# Substitutions in a minibinder against a glyoxalase superfamily protein

The target was a glyoxalase superfamily protein from Paracoccaceae.

Target sequence: MGHSPRQIPSTDQAKDQARMLRAELARQGHEVSHSAALELVAKAHGFHDWNTLHARAGNRQPPPAMPGDTVAGRYLGQEFLAEVVAIRLLSEGRYEVELQLDQPVDVVTFDSFSNYRSRIRKEIDAKGRSFDKTSDGVPHLLLSHPG

Starting minibinder: QRKEADERYIRRLARMKREVDEALSKGGSKEEIRKLLPSLYEAFKSAKIKNEEARLEFIATYLLLANRVERALKQ

In silico complex, binder last:
């Protein structure tokens, strides 16, 4: 079982990348501020913004999901495989994740009709569990990592 | 508005990012790693991204990948 090939930079590495990026963009005629360059670095690594990358890069707690990873999980009891499209830190211990499912899942389990979804956007905790739950206390979304 | 052509180029570069990540993590030969630069450049040169924000993101991604490959070749 190997590592995810995707690695996030340290805070210092990301700041160095932003400085290099800003200098090169200026050479190409694109003048951007240092803060805009940091935002571009974050987006290039698959994060929605610098705040999210910066918090993850300095955090010793494992991330619930990494942009670009393939993750497994359950959504309303249905197993899925998905690519993590994006992740955003909303507040301490709360993230918004966007998943592109490998196969659509039926979000309605009654026989009378089906409502398939191939992309999920949900708020999750640091362990990959959604805050919304069934009446039995089971999170609607549960991420699991194969490695 | 959907920008399918823009998204196509962005997805192509994302696939190349995964190729770079894999080659560097496996410790590929210098020759294998060196071939990544022309491939990245061809993907960059062929892209015609109309949305300005998406174009800057594409350029940033390319520059960061090329820098990673170049640094690996110096090691």
């Amino acid at each position: 079982m190997g590592h995810s090939p995707r690695q996030i930079p340290s805070t210092d590495q990301a700041k160095d990348q932003a400085r290099m990026l800003r200098a090169e963009l200026a050479r190409q005629g694109h003048e951007v501020s240092h803060s805009a360059a940091l935002e571009l670095v974050a987006k290039a690594h698959g994060f929605h913004d610098w705040n999210t990358l910066h918090a993850r890069a300095g955090n010793r707690q494992p991330p619930p999901a990494m942009p670009g990873d393939t993750v497994a999980g359950r959504y309303l009891g249905q197993e899925f495989l998905a690519e993590v499209v994006a992740i955003r830190l909303l507040s301490e211990g709360r993230y918004e994740v966007e998943l592109q499912l490998d196969q659509p899942v039926d979000v309605v389990t009654f026989d009378s009709f089906s409502n398939y979804r191939s992309r999920i956007r949900k708020e999750i905790d640091a362990k990959g569990r959604s805050f919304d739950k069934t009446s039995d206390g089971v999170p609607h979304l549960l991420l699991s990592h194969p490695g | 508005q959907r920008k399918e052509a823009d998204e196509r180029y962005i997805r192509r570069l994302a696939r190349m990012k995964r190729e770079v990540d894999e080659a560097l993590s496996k410790g590929g030969s210098k020759e294998e790693i060196r071939k990544l630069l022309p491939s990245l450049y061809e993907a960059f040169k062929s892209a015609k991204i109309k949305n300005e924000e998406a174009r800057l993101e594409f350029i940033a991604t390319y520059l960061l990948l090329a820098n990673r490959v170049e640094r690996a070749l110096k090691q």

All structures and binding outcomes here are model predictions, and experiments might show something different.

## Helix 3 along the target's helices

The first mutant, Glu53Gln, was predicted to bind about as well as the starting design, which remained the baseline. The binder's Glu53 had grazed target Lys43, and the neutral glutamine brushed target Leu40 instead. Binder Arg11 also came near the like-charged Arg119 of the target.

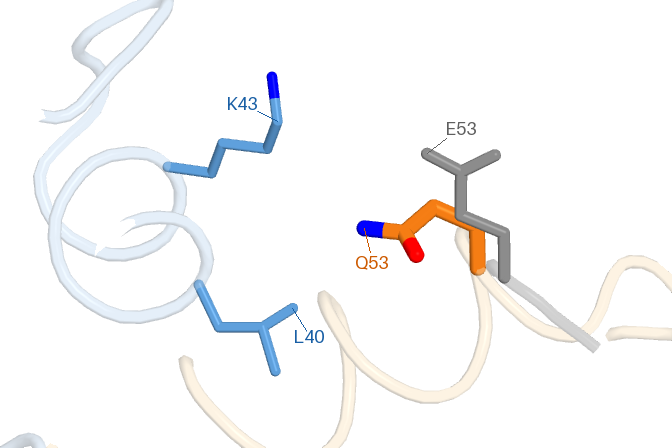
Glu53Gln beside target Leu40 and Lys43, with the old side chain in gray, the new one in orange and target residues in blue. The close-ups each come from a single predicted structure, whose polar contacts are dashed; a bond that most other predictions lack is treated as absent in the text.

Predicted binding after Ala60Met was worse than that of the baseline. The binder's alanine had rested against target Leu21, whereas the mutant could not be placed reliably on the target. Methionine is hydrophobic too, so its extra length was the likelier problem.

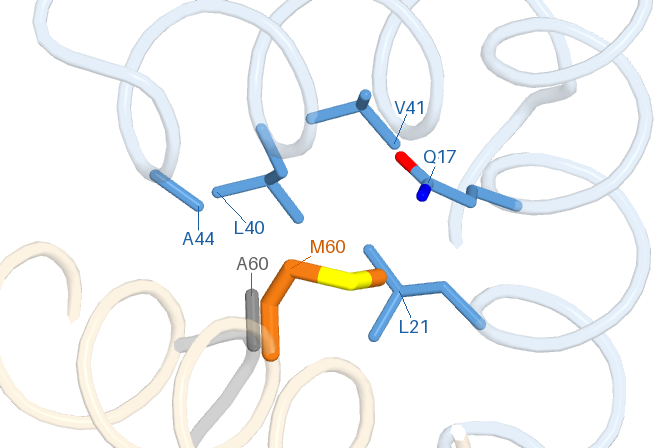
Ala60Met laid onto the earlier design's pose, with target Gln17, Leu21, Leu40, Val41 and Ala44.

With Asn67Arg, the binder performed like the baseline in the model, and the substitution was set aside. Both side chains lay against target Met20. Elsewhere, binder Asp21 formed a salt bridge with target Arg6 while binder Arg11 approached target Arg119, so attraction and repulsion may have cancelled.

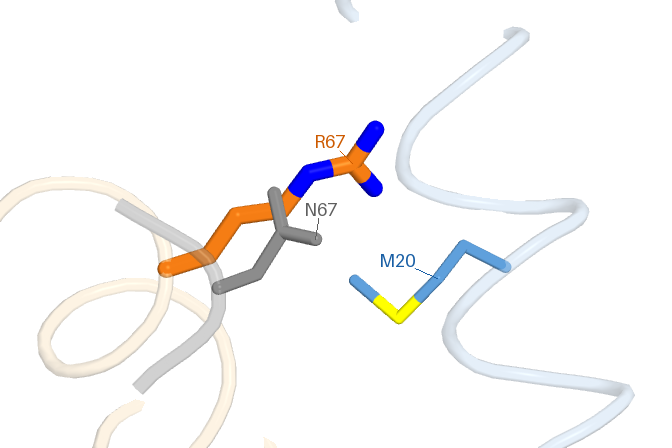
Asn67Arg beside target Met20.

The Leu56Ser/Ala60Pro mutant was predicted to bind far worse. Binder Leu56 had leaned on target His30 and Ala60 on target Leu21, but now no dependable binding arrangement emerged. Serine gives up hydrophobic surface and proline disrupts a helix's backbone hydrogen bonding, so either could have done the damage.

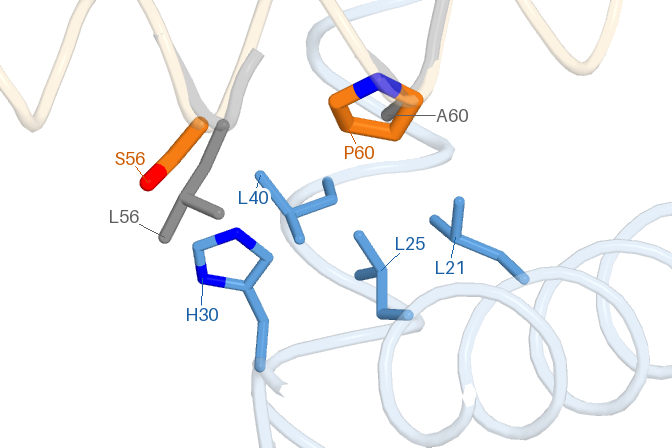
Leu56Ser/Ala60Pro laid onto the earlier design's pose, with target Leu21, Leu25, His30 and Leu40.

Modelled binding after Lys17Glu/Ala60Arg was weaker than the baseline's. Lys17, on binder helix 1, had only skimmed target Ala44, and the mutant's placement was too uncertain to read contacts from. A long, charged arginine seems ill suited to the spot facing target Leu21, though the charge reversal at 17 may have contributed.

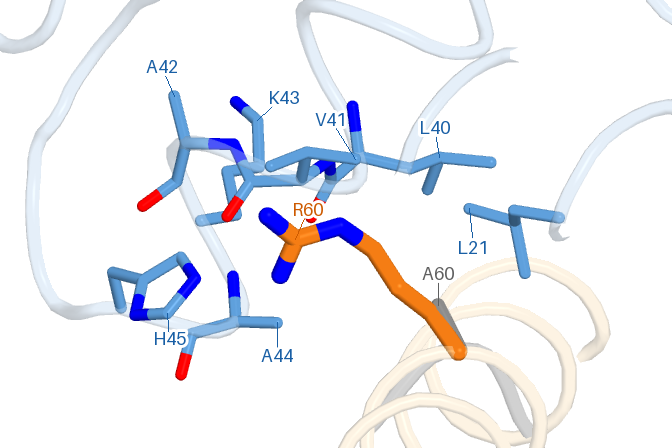
Ala60Arg laid onto the earlier design's pose, with target Leu21 and the stretch from Leu40 to His45.

## The patch around target His30, Leu21 and Leu40

Glu52Ile/Arg55Lys outperformed the baseline in the prediction and replaced it. Binder Glu52 had made no consistent contact, while isoleucine just reached target His30, and lysine at 55 kept the arginine's light touch on that histidine. Binder Leu56 also gained contact with target Leu25. Slightly closer seating on this hydrophobic edge could explain the gain, but neither substitution was tested alone.

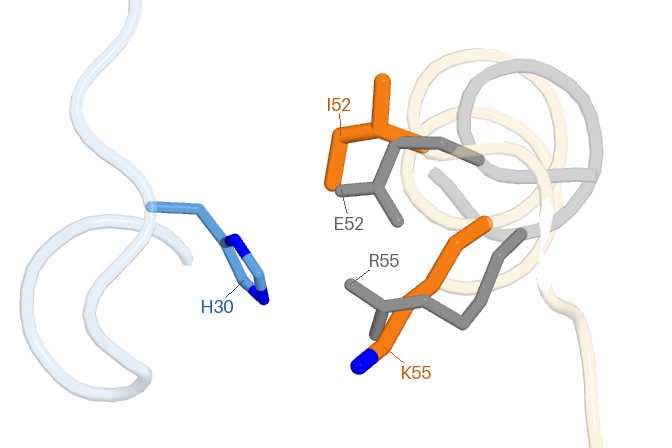
Glu52Ile/Arg55Lys beside target His30.

The Leu63Phe mutant was predicted to bind better still and became the baseline. In the preceding model, the binder's leucine had lain against target Glu24. The ring kept that contact and spread over target Met20 and Leu21, while binder Glu57 settled against target Leu40. The broader side chain probably covered nonpolar surface that leucine had left exposed.

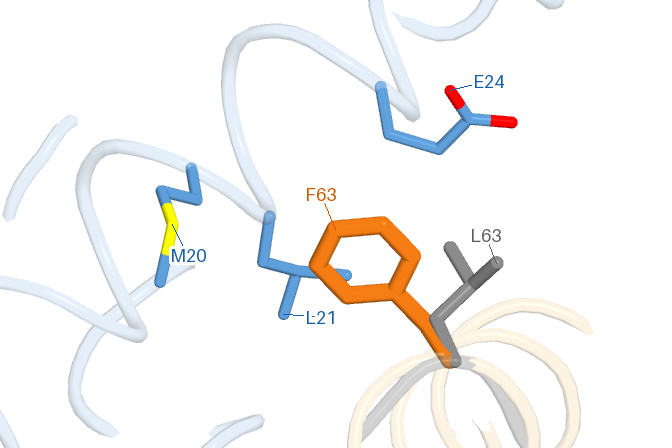
Leu63Phe with target Met20, Leu21 and Glu24, the old binder laid onto the new pose.

Computed binding after Ala60Ser fell far below the baseline's. The binder's alanine had nestled against target Leu21 and Leu40, and with serine the model found no convincing way to seat the binder. Serine adds only a hydroxyl, but burying one between leucines is costly, and it favors helices less than alanine does. Together with the earlier mutants, this suggested a site needing something both small and nonpolar.

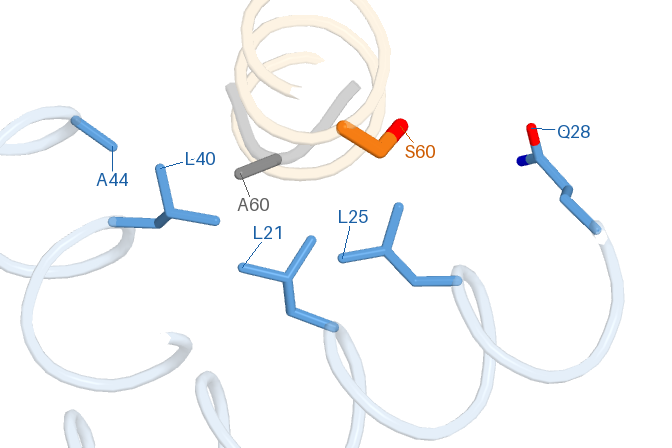
Ala60Ser with target Leu21, Leu25, Gln28, Leu40 and Ala44.

Tried again on the current baseline, Glu53Gln came out ahead in predicted binding and was carried forward. Here the binder's glutamate had no persistent partner, and glutamine again brushed target Leu40. A neutral amide may sit more easily beside a leucine, but so slight a contact hardly explains why the same substitution had made no difference in the starting design.

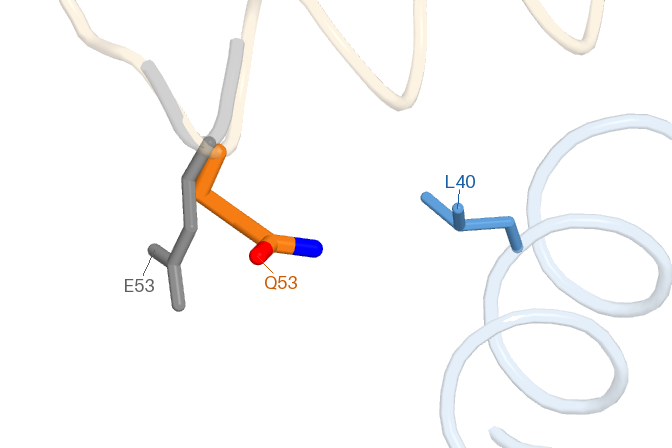
Glu53Gln beside target Leu40.

The Leu64Phe mutant was expected to bind less well than the baseline. The binder's leucine had fitted against target Gln17, Val41 and His45. Phenylalanine kept Gln17 and Val41 but traded His45 for Leu21, and binder Ala60 lost touch with target Leu40. The ring may have been too bulky here, nudging the neighboring helical turn out of its seat.

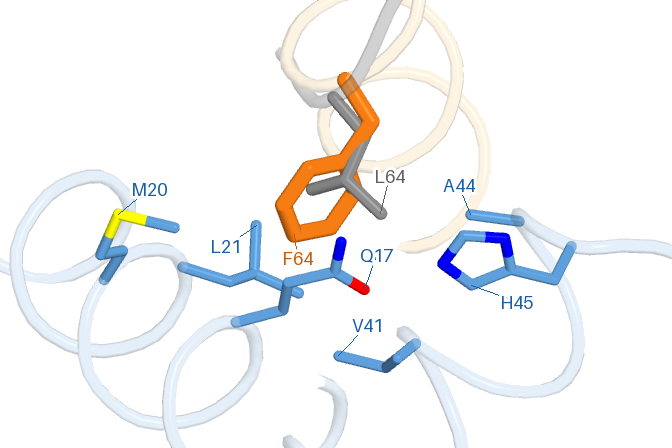
Leu64Phe with target Gln17, Met20, Leu21, Val41, Ala44 and His45.

Predicted binding after Glu57Asp/Ile59Phe was also worse, although new contacts appeared. The shorter acid at binder position 57 formed a salt bridge with target Lys43 but gave up target Leu40. Phenylalanine at 59 kept isoleucine's contact with target Leu25 and added Leu21 and Glu24, and binder Lys17 hydrogen-bonded to the backbone of target Ala44. However, binder Leu56 came away from target His30. The lost packing may have outweighed the additions, with no way to tell which substitution was responsible.

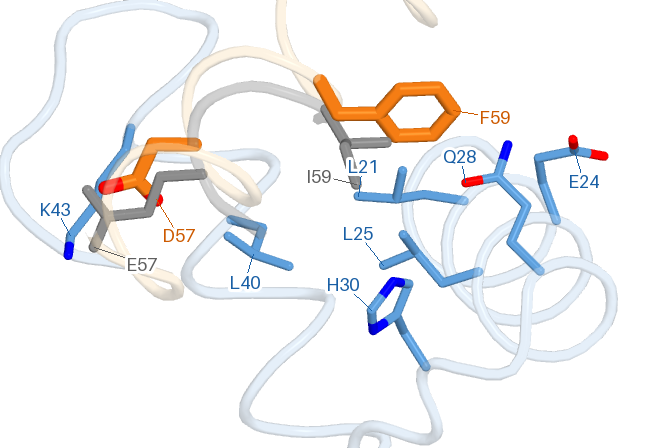
Glu57Asp/Ile59Phe with target Leu21, Glu24, Leu25, His30, Leu40 and Lys43.

## The rim and outer faces of the binder

With Tyr62Ser/Asn67Arg/Lys74Ala, the binder beat the baseline in the model, and all three substitutions were kept. Binder positions 62 and 74 did not engage the target before or after. Arg67 grazed target Met20, which the asparagine had no longer been reaching.

The larger change was on binder helix 2, where Phe44 came to lie against target Glu24 and made a backbone hydrogen bond to target Gln28. Binder Glu57, meanwhile, lost target Leu40. Removing the bulky tyrosine might have let helix 2 shift, but no mutant isolated that effect, and Asn67Arg alone had been neutral in the starting design.

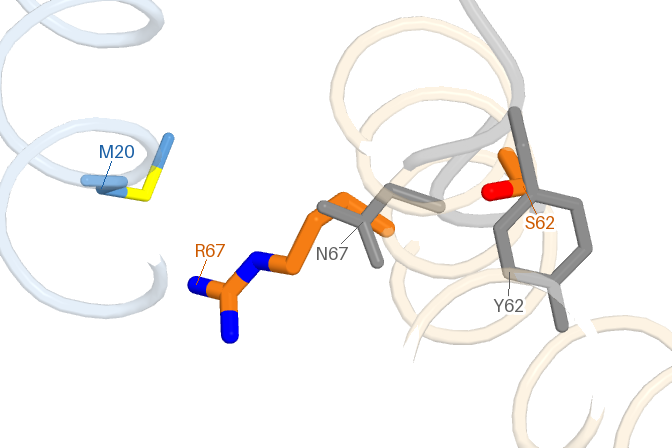
Asn67Arg and Tyr62Ser, with target Met20.

The Leu56Lys mutant was predicted to bind about the same, so leucine stayed. It had contacted target Leu25, His30 and Leu40, whereas the binder's lysine kept Leu40 and reached Val32 in place of the others. Lysine's long aliphatic stem can probably stand in for leucine while its charged tip stays in solvent, something the serine tried earlier could not offer.

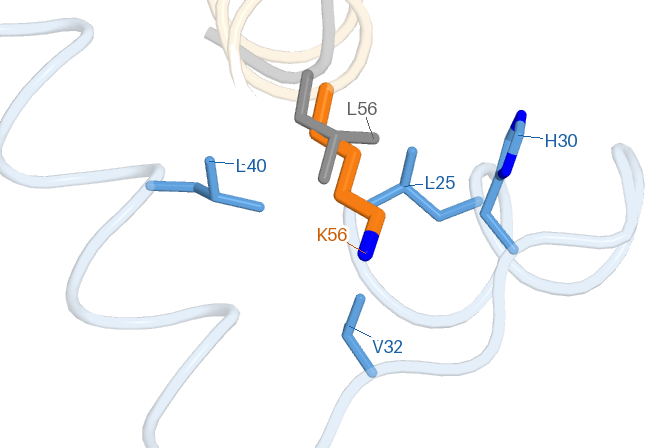
Leu56Lys with target Leu25, His30, Val32 and Leu40.

Modelled binding after Lys26Arg was on par with the baseline's, and it was not adopted. Neither side chain at this position on binder helix 1 engaged the target, and the charge was conserved. Binder Lys17 no longer sat near the like-charged target Arg6, with no evident benefit.

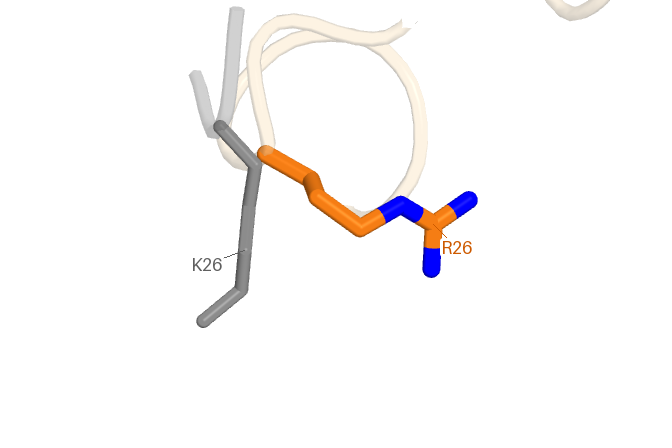
Lys26Arg, with no target residue close enough to be drawn.

Leu13Ile/Glu42Arg/Leu56Lys likewise matched the baseline in the prediction without displacing it. Binder positions 13, on helix 1, and 42, on helix 2, stayed clear of the target. Lys56 again lay against target Val32 and Leu40 and gave up Leu25 and His30, reinforcing the impression that this position tolerated a long, charged side chain.

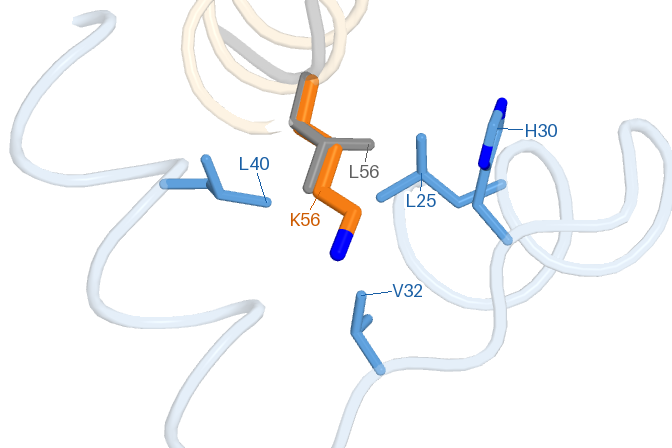
Leu56Lys with target Leu25, His30, Val32 and Leu40.

## Around target Glu24 and back to binder helix 1

The Phe44Glu mutant was predicted to bind worse than the baseline. The backbone hydrogen bond to target Gln28 survived, as it does not require a particular side chain. But where the binder's ring had rested on target Glu24, one carboxylate now sat near another. Lost packing and added repulsion plausibly explain the decline, even though binder Lys17 again moved away from target Arg6.

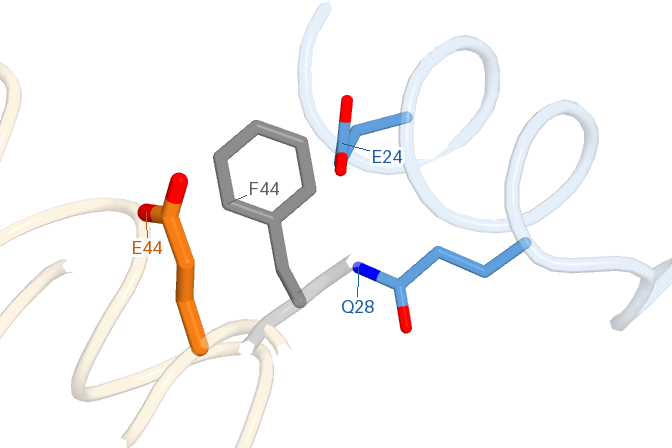
Phe44Glu with target Glu24 and Gln28.

Computed binding after Ile10Met/Phe63Val was weaker than the baseline's. Binder position 10 was out of contact either way, and binder Lys17 once more left target Arg6. Valine at 63 still touched target Leu21 and Glu24 but fell short of Met20. Given the earlier gain from leucine to phenylalanine, this short, branched residue was the likelier cause, although an indirect effect of Met10 could not be excluded.

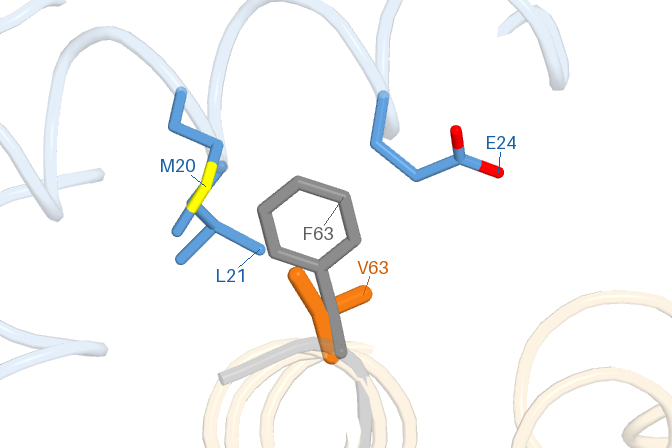
Phe63Val with target Met20, Leu21 and Glu24.

With Ser25Ala, the binder performed like the baseline in the model, so serine was retained. Neither residue at this site on binder helix 1 contacted the target. The approach of binder Lys17 to target Arg6 disappeared here too. Since it had vanished in both neutral and weaker mutants, that repulsion probably mattered little.

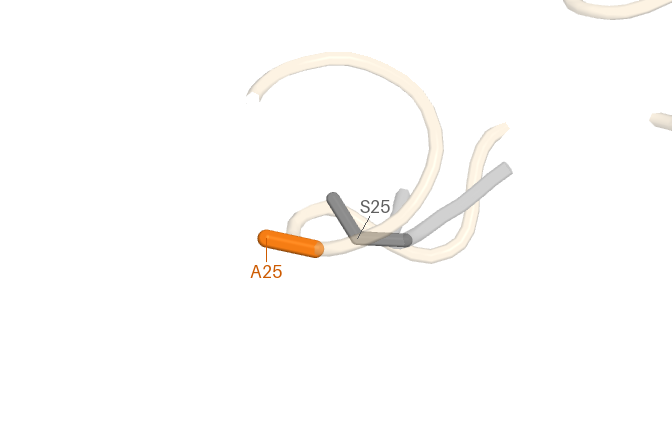
Ser25Ala, with no target residue close enough to be drawn.

## The complex as a whole

The best design carried Glu52Ile/Glu53Gln/Arg55Lys/Tyr62Ser/Leu63Phe/Asn67Arg/Lys74Ala. It was predicted to bind far better than the starting design, and its interface was modelled with confidence.

Final sequence: QRKEADERYIRRLARMKREVDEALSKGGSKEEIRKLLPSLYEAFKSAKIKNIQAKLEFIATSFLLARRVERALAQ

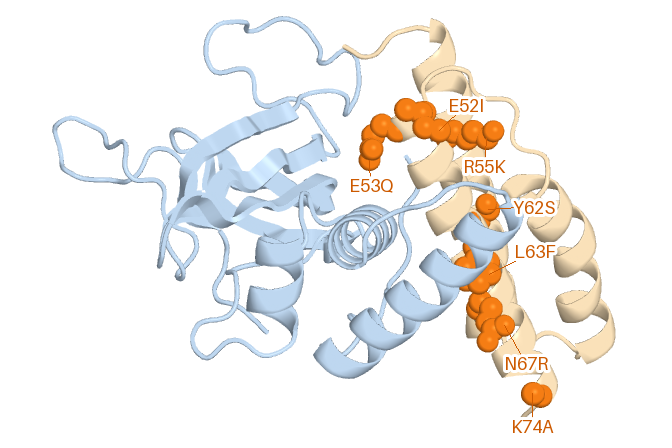
The final complex, with the target in pale blue, the binder in pale orange and side chains that differ from the start as orange spheres.

The predictions favored a binder whose helix 3 laid closely fitted, mostly nonpolar side chains across the target's helices. Binder position 60, against target Leu21 and Leu40, was the least forgiving: it needed alanine, and every mutant with a longer residue, serine or proline there lost a reliable fit. Position 63 favored a broad aromatic ring spanning target Met20, Leu21 and Glu24. Next door, position 64 preferred leucine to phenylalanine against target Gln17 and Val41, so added bulk helped only in the right place.

Around that core, binder Ile59 met target Leu25, Thr61 met target Ala44, Glu57 lay along target Lys43, and Lys55 rested on target His30. Binder position 56 accepted leucine or lysine, both with enough hydrocarbon to reach target Leu40, and neutral glutamine at 53 helped once the nearby substitutions were in place. From the other helices, binder Lys17 hydrogen-bonded to the backbone of target Ala44, while Phe44 covered target Glu24 and made a backbone hydrogen bond to target Gln28.

The models argued against extra bulk or polarity at binder position 60, a small side chain at 63, and an acid at 44 facing target Glu24. They also gave no reason to trade established packing for a new salt bridge.